User: A lysine in a surface loop, flanked in the site by arginines and an apolar patch, marks one face of Gar1, an H/ACA RNA-protein complex protein from a Hadesarchaea archaeon. I have a nanobody designed against that face, numbered sequentially rather than by an antibody scheme.

Target: MKAAGKLLHVTPTGGICKFEIEPRMGQPVLDREGRRIGNVTDIFGPVKHPYVKIKPAKGIQLKELVGKSVFV

Starting nanobody: QVQLQESGGGLVQPGGSLRLSCAASGSTFKILAMGWYRQDPGKGRELVALIDDGGFTVYAGSVKGRFTISRDNAKNTVYLEMSSLKPEDTAVYYCNADYDMGDGPDERFWGQGTQVTVSS

The predicted pose of the binder on its target:
């Protein structure tokens, strides 16, 4: 897996990340330990550095991951 | 009660190949993802490969191009085809399944582990 970007903040509908790579819709997103933390549900903003919304896996507390790197 | 049964580990020469299998049983809940993790003595488990219910795959950088994960949904079974094996691939390999438990948090289950040894 490789570093894709960082989790910026959490909204009621999911986590908002800033990516350094181009994601795919539905793509699983992992933490540094390789645990699935959610899936891509929206991609917006610049093509090279998109904003990416993820739906958290049930039981994942995205607020604890704010500021941390996310992986694909 | 969920059970994960691994098979296919063993002793192999460098450059050799192995195929790991893991069958999940004991639940009718949906399996969201299955995968393989490995652990060296005294270290934490690291992701090797993961495949989700939509067919997306994730590989550790150290195995990409050498290992292939696949899934048979009818059998609730995940496979890891390992080729070009190196001494560094020596580890206990654990199967993992991430279940949608309906009314609660997703729950991860682990197999007992299978030893892969690549003798130099």
């Amino acid at each position: 897996m490789k570093a894709a970007g960082k989790l910026l903040h959490v909204t009621p509908t999911g986590g908002i990340c800033k990516f350094e790579i181009e994601p795919r819709m539905g793509q699983p997103v992992l933490d540094r330990e390789g645990r699935r933390i959610g899936n891509v549900t929206d991609i917006f903003g610049p093509v090279k550095h998109p904003y990416v919304k993820i739906k958290p896996a049930k039981g994942i507390q995205l607020k604890e991951l704010v500021g941390k790197s996310v992986f694909v | 009660q969920v059970q994960l049964q691994e098979s296919g580990g063993g002793l192999v020469q460098p450059g050799g190949s192995l195929r790991l299998s893991c069958a999940a049983s004991g639940s009718t809940f949906k399996i969201l993802a299955m995968g393989w993790y490995r652990q060296d003595p005294g270290k934490g488990r690291e992701l090797v490969a993961l495949i989700d219910d939509g067919g997306f795959t994730v590989y550790a950088g150290s195995v990409k191009g050498r290992f292939t994960i696949s899934r048979d949904n009818a059998k609730n079974t995940v496979y890891l085809e390992m080729s070009s094996l190196k001494p560094e691939d020596t580890a206990v390999y654990y199967c993992n399944a991430d279940y949608d438990m309906g009314d609660g948090p997703d729950e991860r289950f682990w197999g007992q582990g299978t030893q892969v040894t690549v003798s130099s």

How do they fit together?

Reply: The nanobody's CDR3 faces the target's basic Arg35, Arg36 and Lys58. CDR2 covers target Arg24 and Gly26 to Pro28, along with the apolar Met1, Leu30 and Val72, while framework Tyr37 and Leu47 meet target Gly34. Every structure and outcome here is a model's prediction, plausible but untested by experiment. The starting design is the current lead, against which a trial is judged.

User: Does D98W give the target a stronger partner than the current lead?

Reply: No, a much weaker one is predicted. Asp98 in CDR3 forms a salt bridge with target Arg36. Tryptophan replaces that charge with a bulky ring, and the model finds no reliable pose.

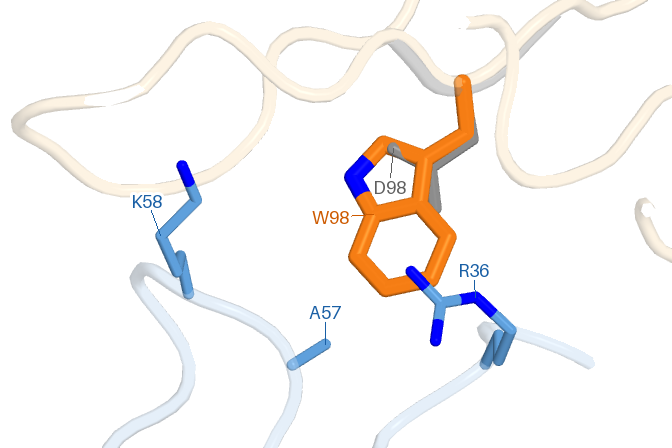
Close-up of D98W by target Arg36, Ala57 and Lys58, with the old side chain gray, the new one orange and target residues blue. Only one of the repeated predictions is pictured each time, with dashes for its possible hydrogen bonds; the description keeps to bonds found in a majority of the models.

User: Consider F56Y/P105S. Does it raise, lower or preserve binding?

Reply: It lowers predicted binding sharply, leaving the docking uncertain. Phe56 in CDR2 lies against target Arg24, Gly26, Gln27 and Pro28, while Pro105 in CDR3 grazes target Lys58 and Gly59. An added hydroxyl or a looser loop could be responsible, but this trial cannot separate them.

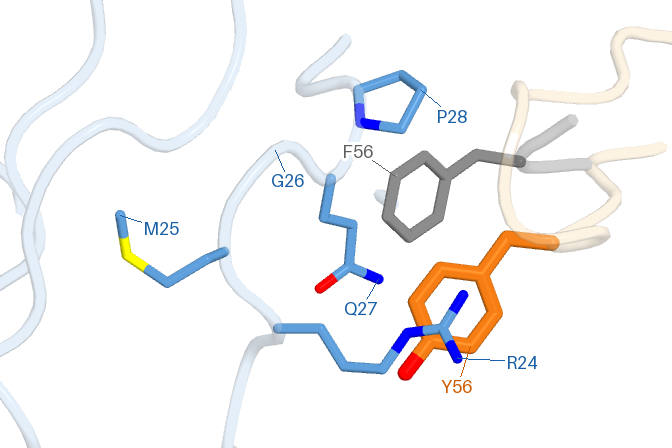
Close-up of F56Y with target Arg24 through Pro28.

User: What's the verdict on M101N?

Reply: Unfavourable, with weaker binding predicted and no dependable pose. Met101 in CDR3 only brushes target Lys58, so its contacts don't explain the cost of a shorter, polar side chain.

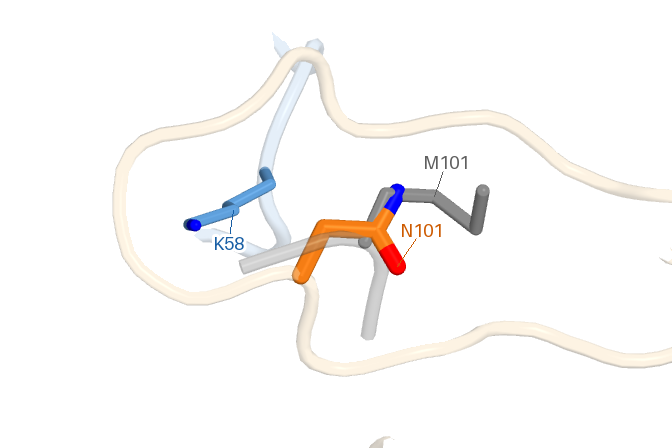
Close-up of M101N with target Lys58.

User: Explain what D52L/R108K does to binding.

Reply: It badly impairs modelled binding, and the complex is poorly defined. Asp52 in CDR2 lightly touches target Gly26, Pro28 and Asn39, and leucine removes its charge. Arg108 in CDR3 rests against target Arg35 despite their like charges, and lysine keeps the repulsion without the flat guanidinium group. Neither change can be blamed individually.

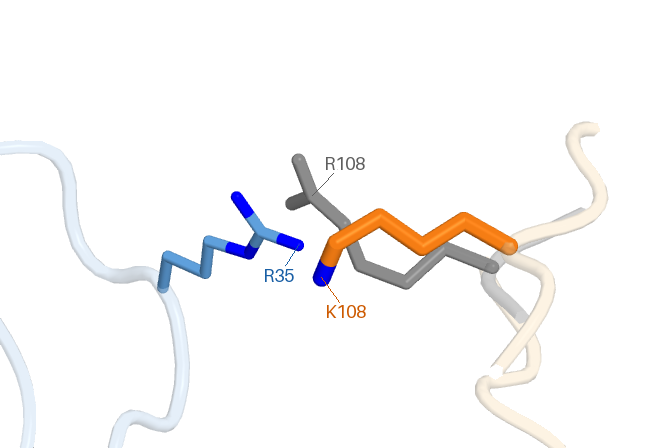
Close-up of R108K with target Arg35.

User: Is the nanobody a worse binder after Y59G?

Reply: Yes, it is predicted to bind far worse, with no convincing pose. Tyr59 in CDR2 makes a backbone-to-backbone hydrogen bond with target Met1. Glycine could make that bond too, so the loss may come from a floppier backbone or from removing a ring that supports the nanobody's fold.

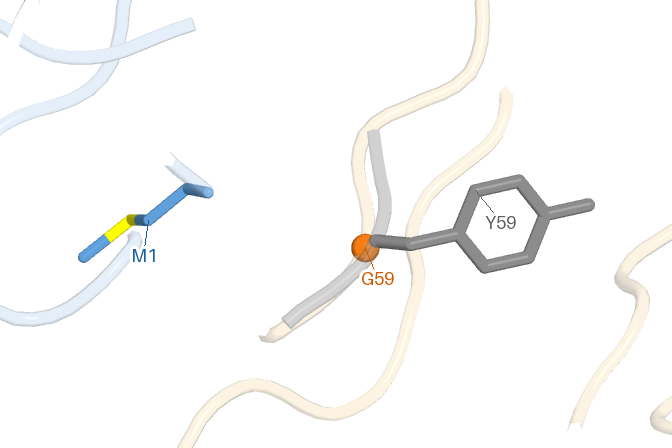
Close-up of Y59G with target Met1.

User: Give me a call on G104N: keep, cut or indifferent?

Reply: Cut, because predicted binding drops steeply and the pose becomes unreliable. Gly104 in CDR3 has only a glancing contact with target Lys58. Asparagine may fit this stretch of loop poorly, though so light a contact doesn't establish the cause.

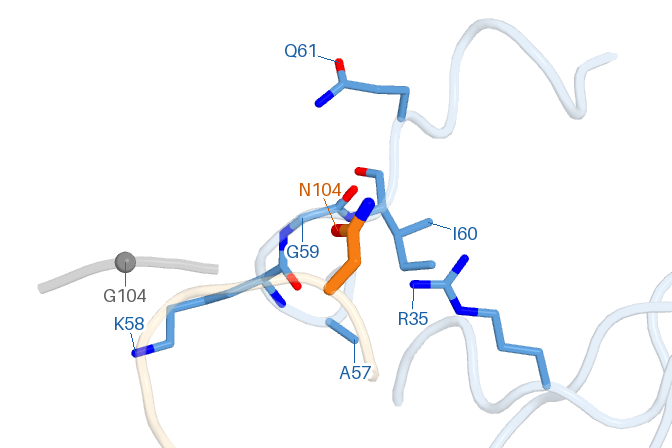
Close-up of G104N with target Arg35 and Ala57 through Gln61.

User: Could you check whether D100Y makes a stronger partner?

Reply: It makes a far weaker one in the prediction. Asp100 in CDR3 forms a salt bridge with target Lys58. A large, neutral tyrosine cannot replace that pairing, which probably explains why the model no longer docks the nanobody with confidence.

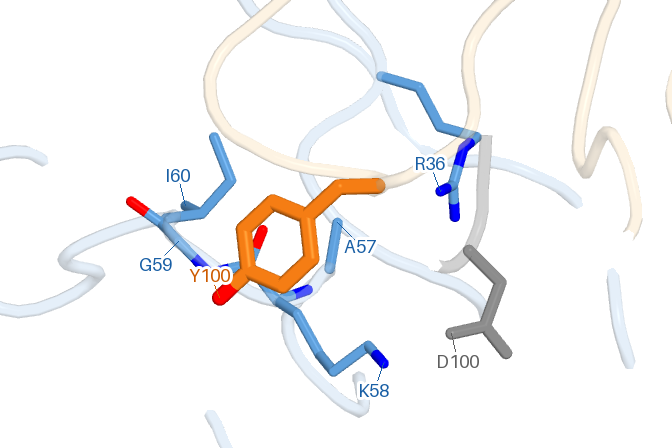
Close-up of D100Y with target Arg36 and Ala57 through Ile60.

User: Consider D106Y. Does binding rise, fall or hold?

Reply: Computed binding falls heavily, and no trustworthy pose remains. Asp106 in CDR3 forms salt bridges with target Arg36 and Lys58, sits against that lysine and hydrogen-bonds to its backbone. Tyrosine may be too large for such a close approach.

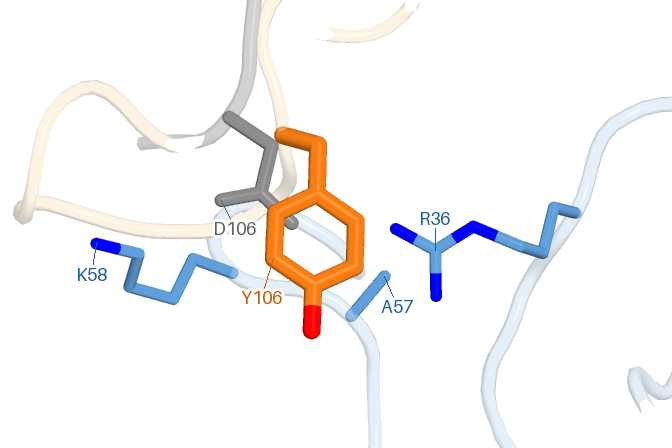
Close-up of D106Y with target Arg36, Ala57 and Lys58.

User: And the verdict on V58Y?

Reply: Strongly unfavourable for predicted binding, with the pose left in doubt. Val58 in CDR2 nestles among target Met1, Leu30 and Val72. That apolar patch suits a compact hydrocarbon side chain, and a tyrosine ring probably overfills it.

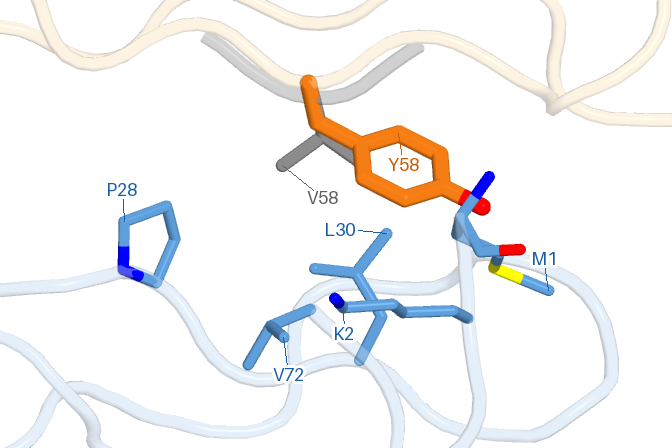
Close-up of V58Y with target Met1, Pro28, Leu30 and Val72.

User: What does V58L do to binding?

Reply: It severely impairs predicted binding, again without a settled pose. Leucine is hydrophobic like valine, but longer and branched farther from the backbone. Together with the tyrosine result, this suggests that the target's Met1, Leu30 and Val72 select for size and shape as well as hydrophobicity.

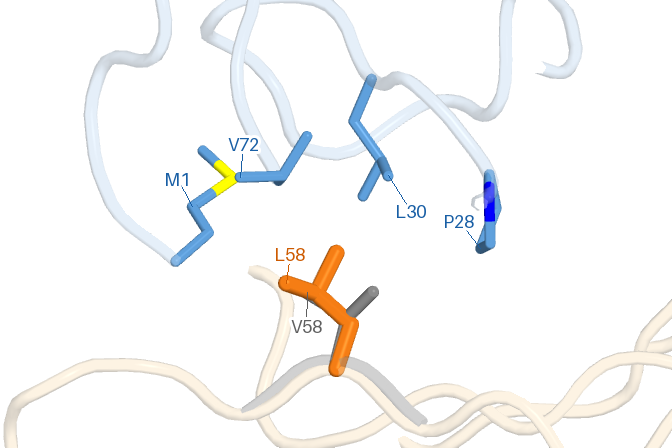
Close-up of V58L with target Met1, Pro28, Leu30 and Val72.

User: Does the nanobody bind worse after G54R/G104S?

Reply: No, it is predicted to bind far better, and this becomes the current lead. Gly54 in CDR2 has no consistent target contact, and its arginine replacement just reaches target Gly26. Ser104 skims target Lys58, as glycine does. These faint contacts don't explain the gain. Replacing glycines may steady the loops, but asparagine at 104 fares badly, so not just any side chain will do. Neither change can take the credit alone.

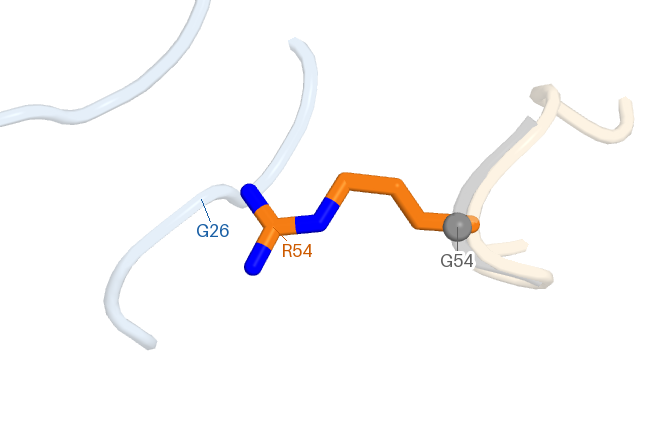
Close-up of G54R with target Gly26.

User: Keep, cut or indifferent on D98E?

Reply: Keep, as predicted binding improves, and D98E joins G54R/G104S in the current lead. Glu98 retains the salt bridge to target Arg36, while the nanobody's CDR1 residue Leu32 loses its packing against that arginine. The longer acid may meet Arg36 at a more comfortable angle.

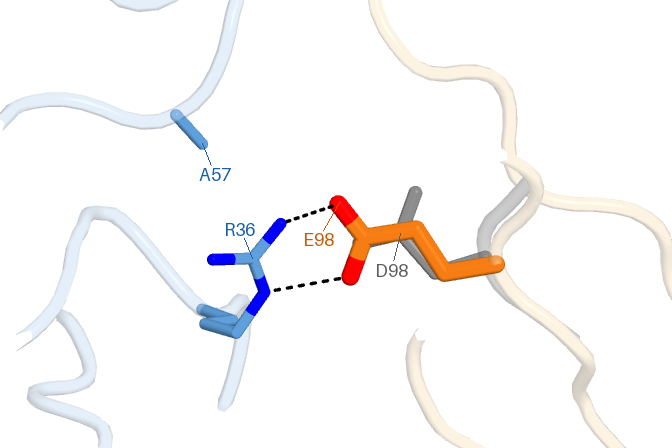
Close-up of D98E with target Arg36 and Ala57.

User: Does F56Y alone give the target a stronger partner than the current lead?

Reply: No, a weaker one is predicted. Tyr56 keeps phenylalanine's contacts with target Arg24, Gly26, Gln27 and Pro28, and adds a hydrogen bond to the backbone of target Met25. That bond may not repay the cost of pulling a hydroxyl out of water. An extra contact doesn't guarantee a better design.

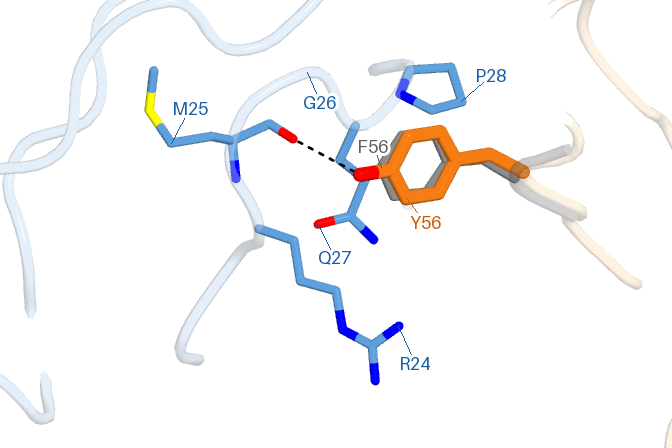
Close-up of F56Y with target Arg24 through Pro28.

User: Consider E98N. Does it raise, lower or preserve binding?

Reply: It greatly lowers expected binding, and the model loses confidence in the pose. Neutral asparagine cannot maintain Glu98's salt bridge to target Arg36. Both acids support a pose here and neither tryptophan nor asparagine does, which points to negative charge as the requirement.

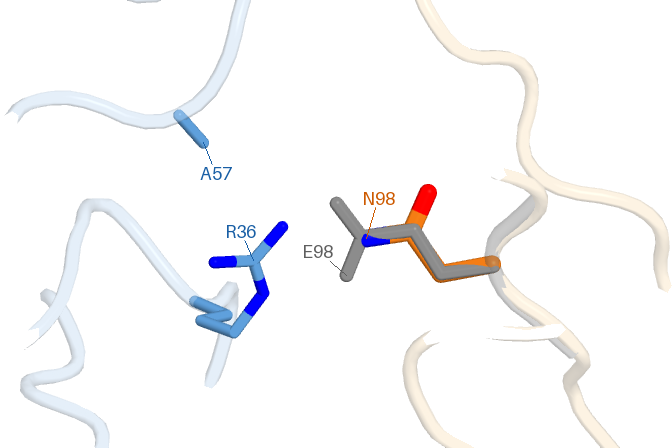
Close-up of E98N with target Arg36 and Ala57.

User: What's the verdict on L32Y/D106Q?

Reply: Very unfavourable, with much weaker binding predicted. Tyr32 in CDR1 only grazes target Arg36, like the leucine it replaces. Gln106 makes no lasting target contact, giving up aspartate's salt bridges and its hold on the backbone of target Lys58. The nanobody's Pro105 also leaves target Gly59, and its Glu107 settles against Lys58. This suggests that CDR3 shifts, though either change could contribute.

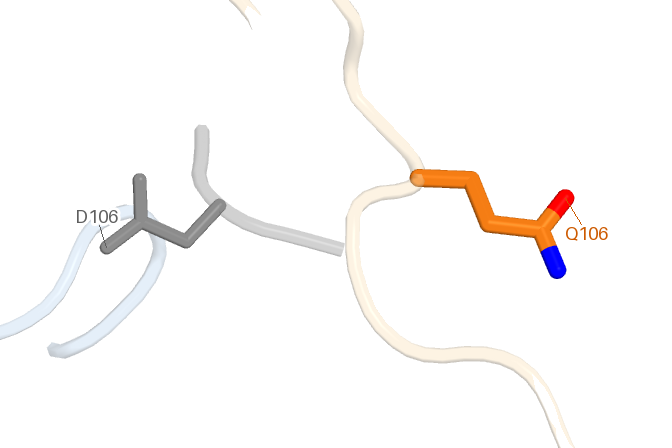
Close-up of D106Q, with no target residue near enough to be drawn.

User: Explain what D106N does to binding.

Reply: It enhances predicted binding and is carried into the current lead. Asn106 gives up the salt bridges to target Arg36 and Lys58 and the side-chain hydrogen bond to the lysine's backbone. It still lies against Lys58 and keeps their backbone-to-backbone bond, while framework Leu47 gains contact with target Met1.

Asparagine is about the size of aspartate, unlike tyrosine or glutamine, so fit appears to matter more than charge here. With the nanobody's Glu98 and Asp100 already pairing with those basic residues, another acid may be unnecessary.

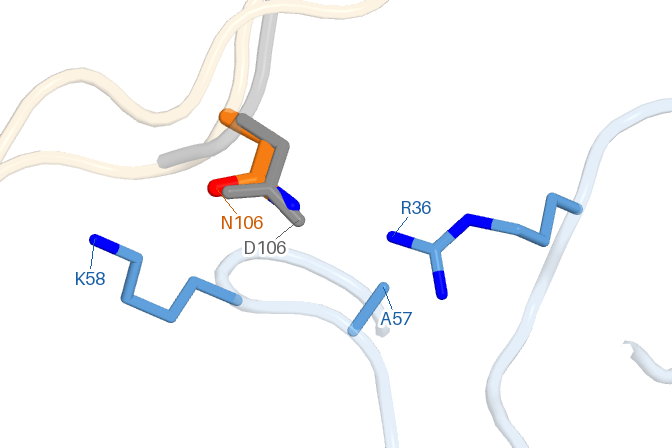
Close-up of D106N with target Arg36, Ala57 and Lys58.

User: Is the nanobody a worse binder after F56T?

Reply: Yes, modelled binding is far worse, and no clear pose emerges. Threonine is probably too small to cover target Arg24, Gly26, Gln27 and Pro28 as Phe56 does. Since tyrosine also falls short, this surface seems to prefer a broad ring without a polar tip.

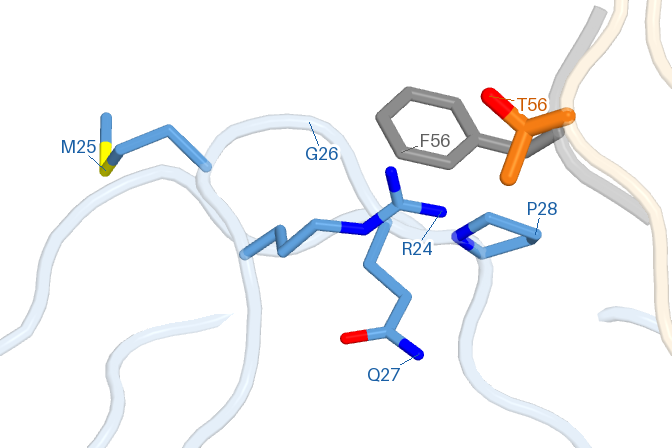
Close-up of F56T with target Arg24 through Pro28.

User: Which design is best overall?

Reply: The one carrying G54R/D98E/G104S/D106N. It has a confidently modelled interface and is predicted to bind far better than the starting nanobody.

Final nanobody: QVQLQESGGGLVQPGGSLRLSCAASGSTFKILAMGWYRQDPGKGRELVALIDDRGFTVYAGSVKGRFTISRDNAKNTVYLEMSSLKPEDTAVYYCNAEYDMGDSPNERFWGQGTQVTVSS

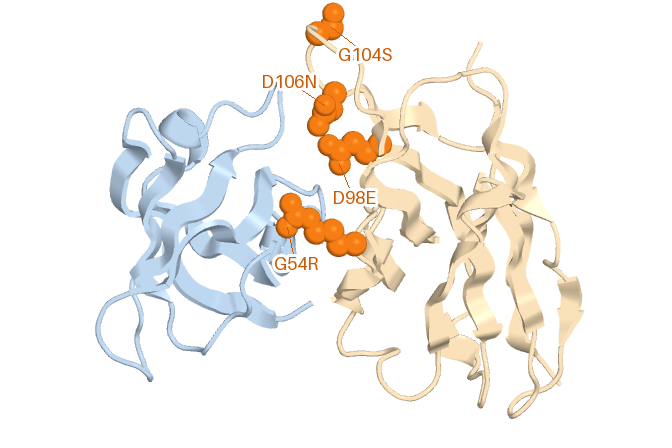
The whole final complex, with the target pale blue, the nanobody pale orange and side chains that differ from the start as orange spheres.

User: What does this target want from a binder?

Reply: In CDR3, the predictions favor acids facing the target's basic residues: Glu98 for Arg36 and Asp100 for Lys58. They also favor a compact Asn106 beside target Lys58, which forms hydrogen bonds with the nanobody's backbone at Gly102 and Asn106.

In CDR2, they favor Phe56 across target Arg24 and Gly26 to Pro28, a small, branched Val58 among target Met1, Leu30 and Val72, and Tyr59 for the backbone bond to Met1. Framework Tyr37 and Leu47 complete the interface at target Gly34 and Met1, though neither is varied. The nanobody's Arg54 and Ser104 are supported only as a pair.

The predictions argue against neutral replacements at nanobody positions 98 and 100, larger side chains at 58 and 106, and tyrosine or threonine at 56. They also disfavor glycine at 59 and asparagine at 101 or 104, so even a lightly touching residue cannot be assumed free to change.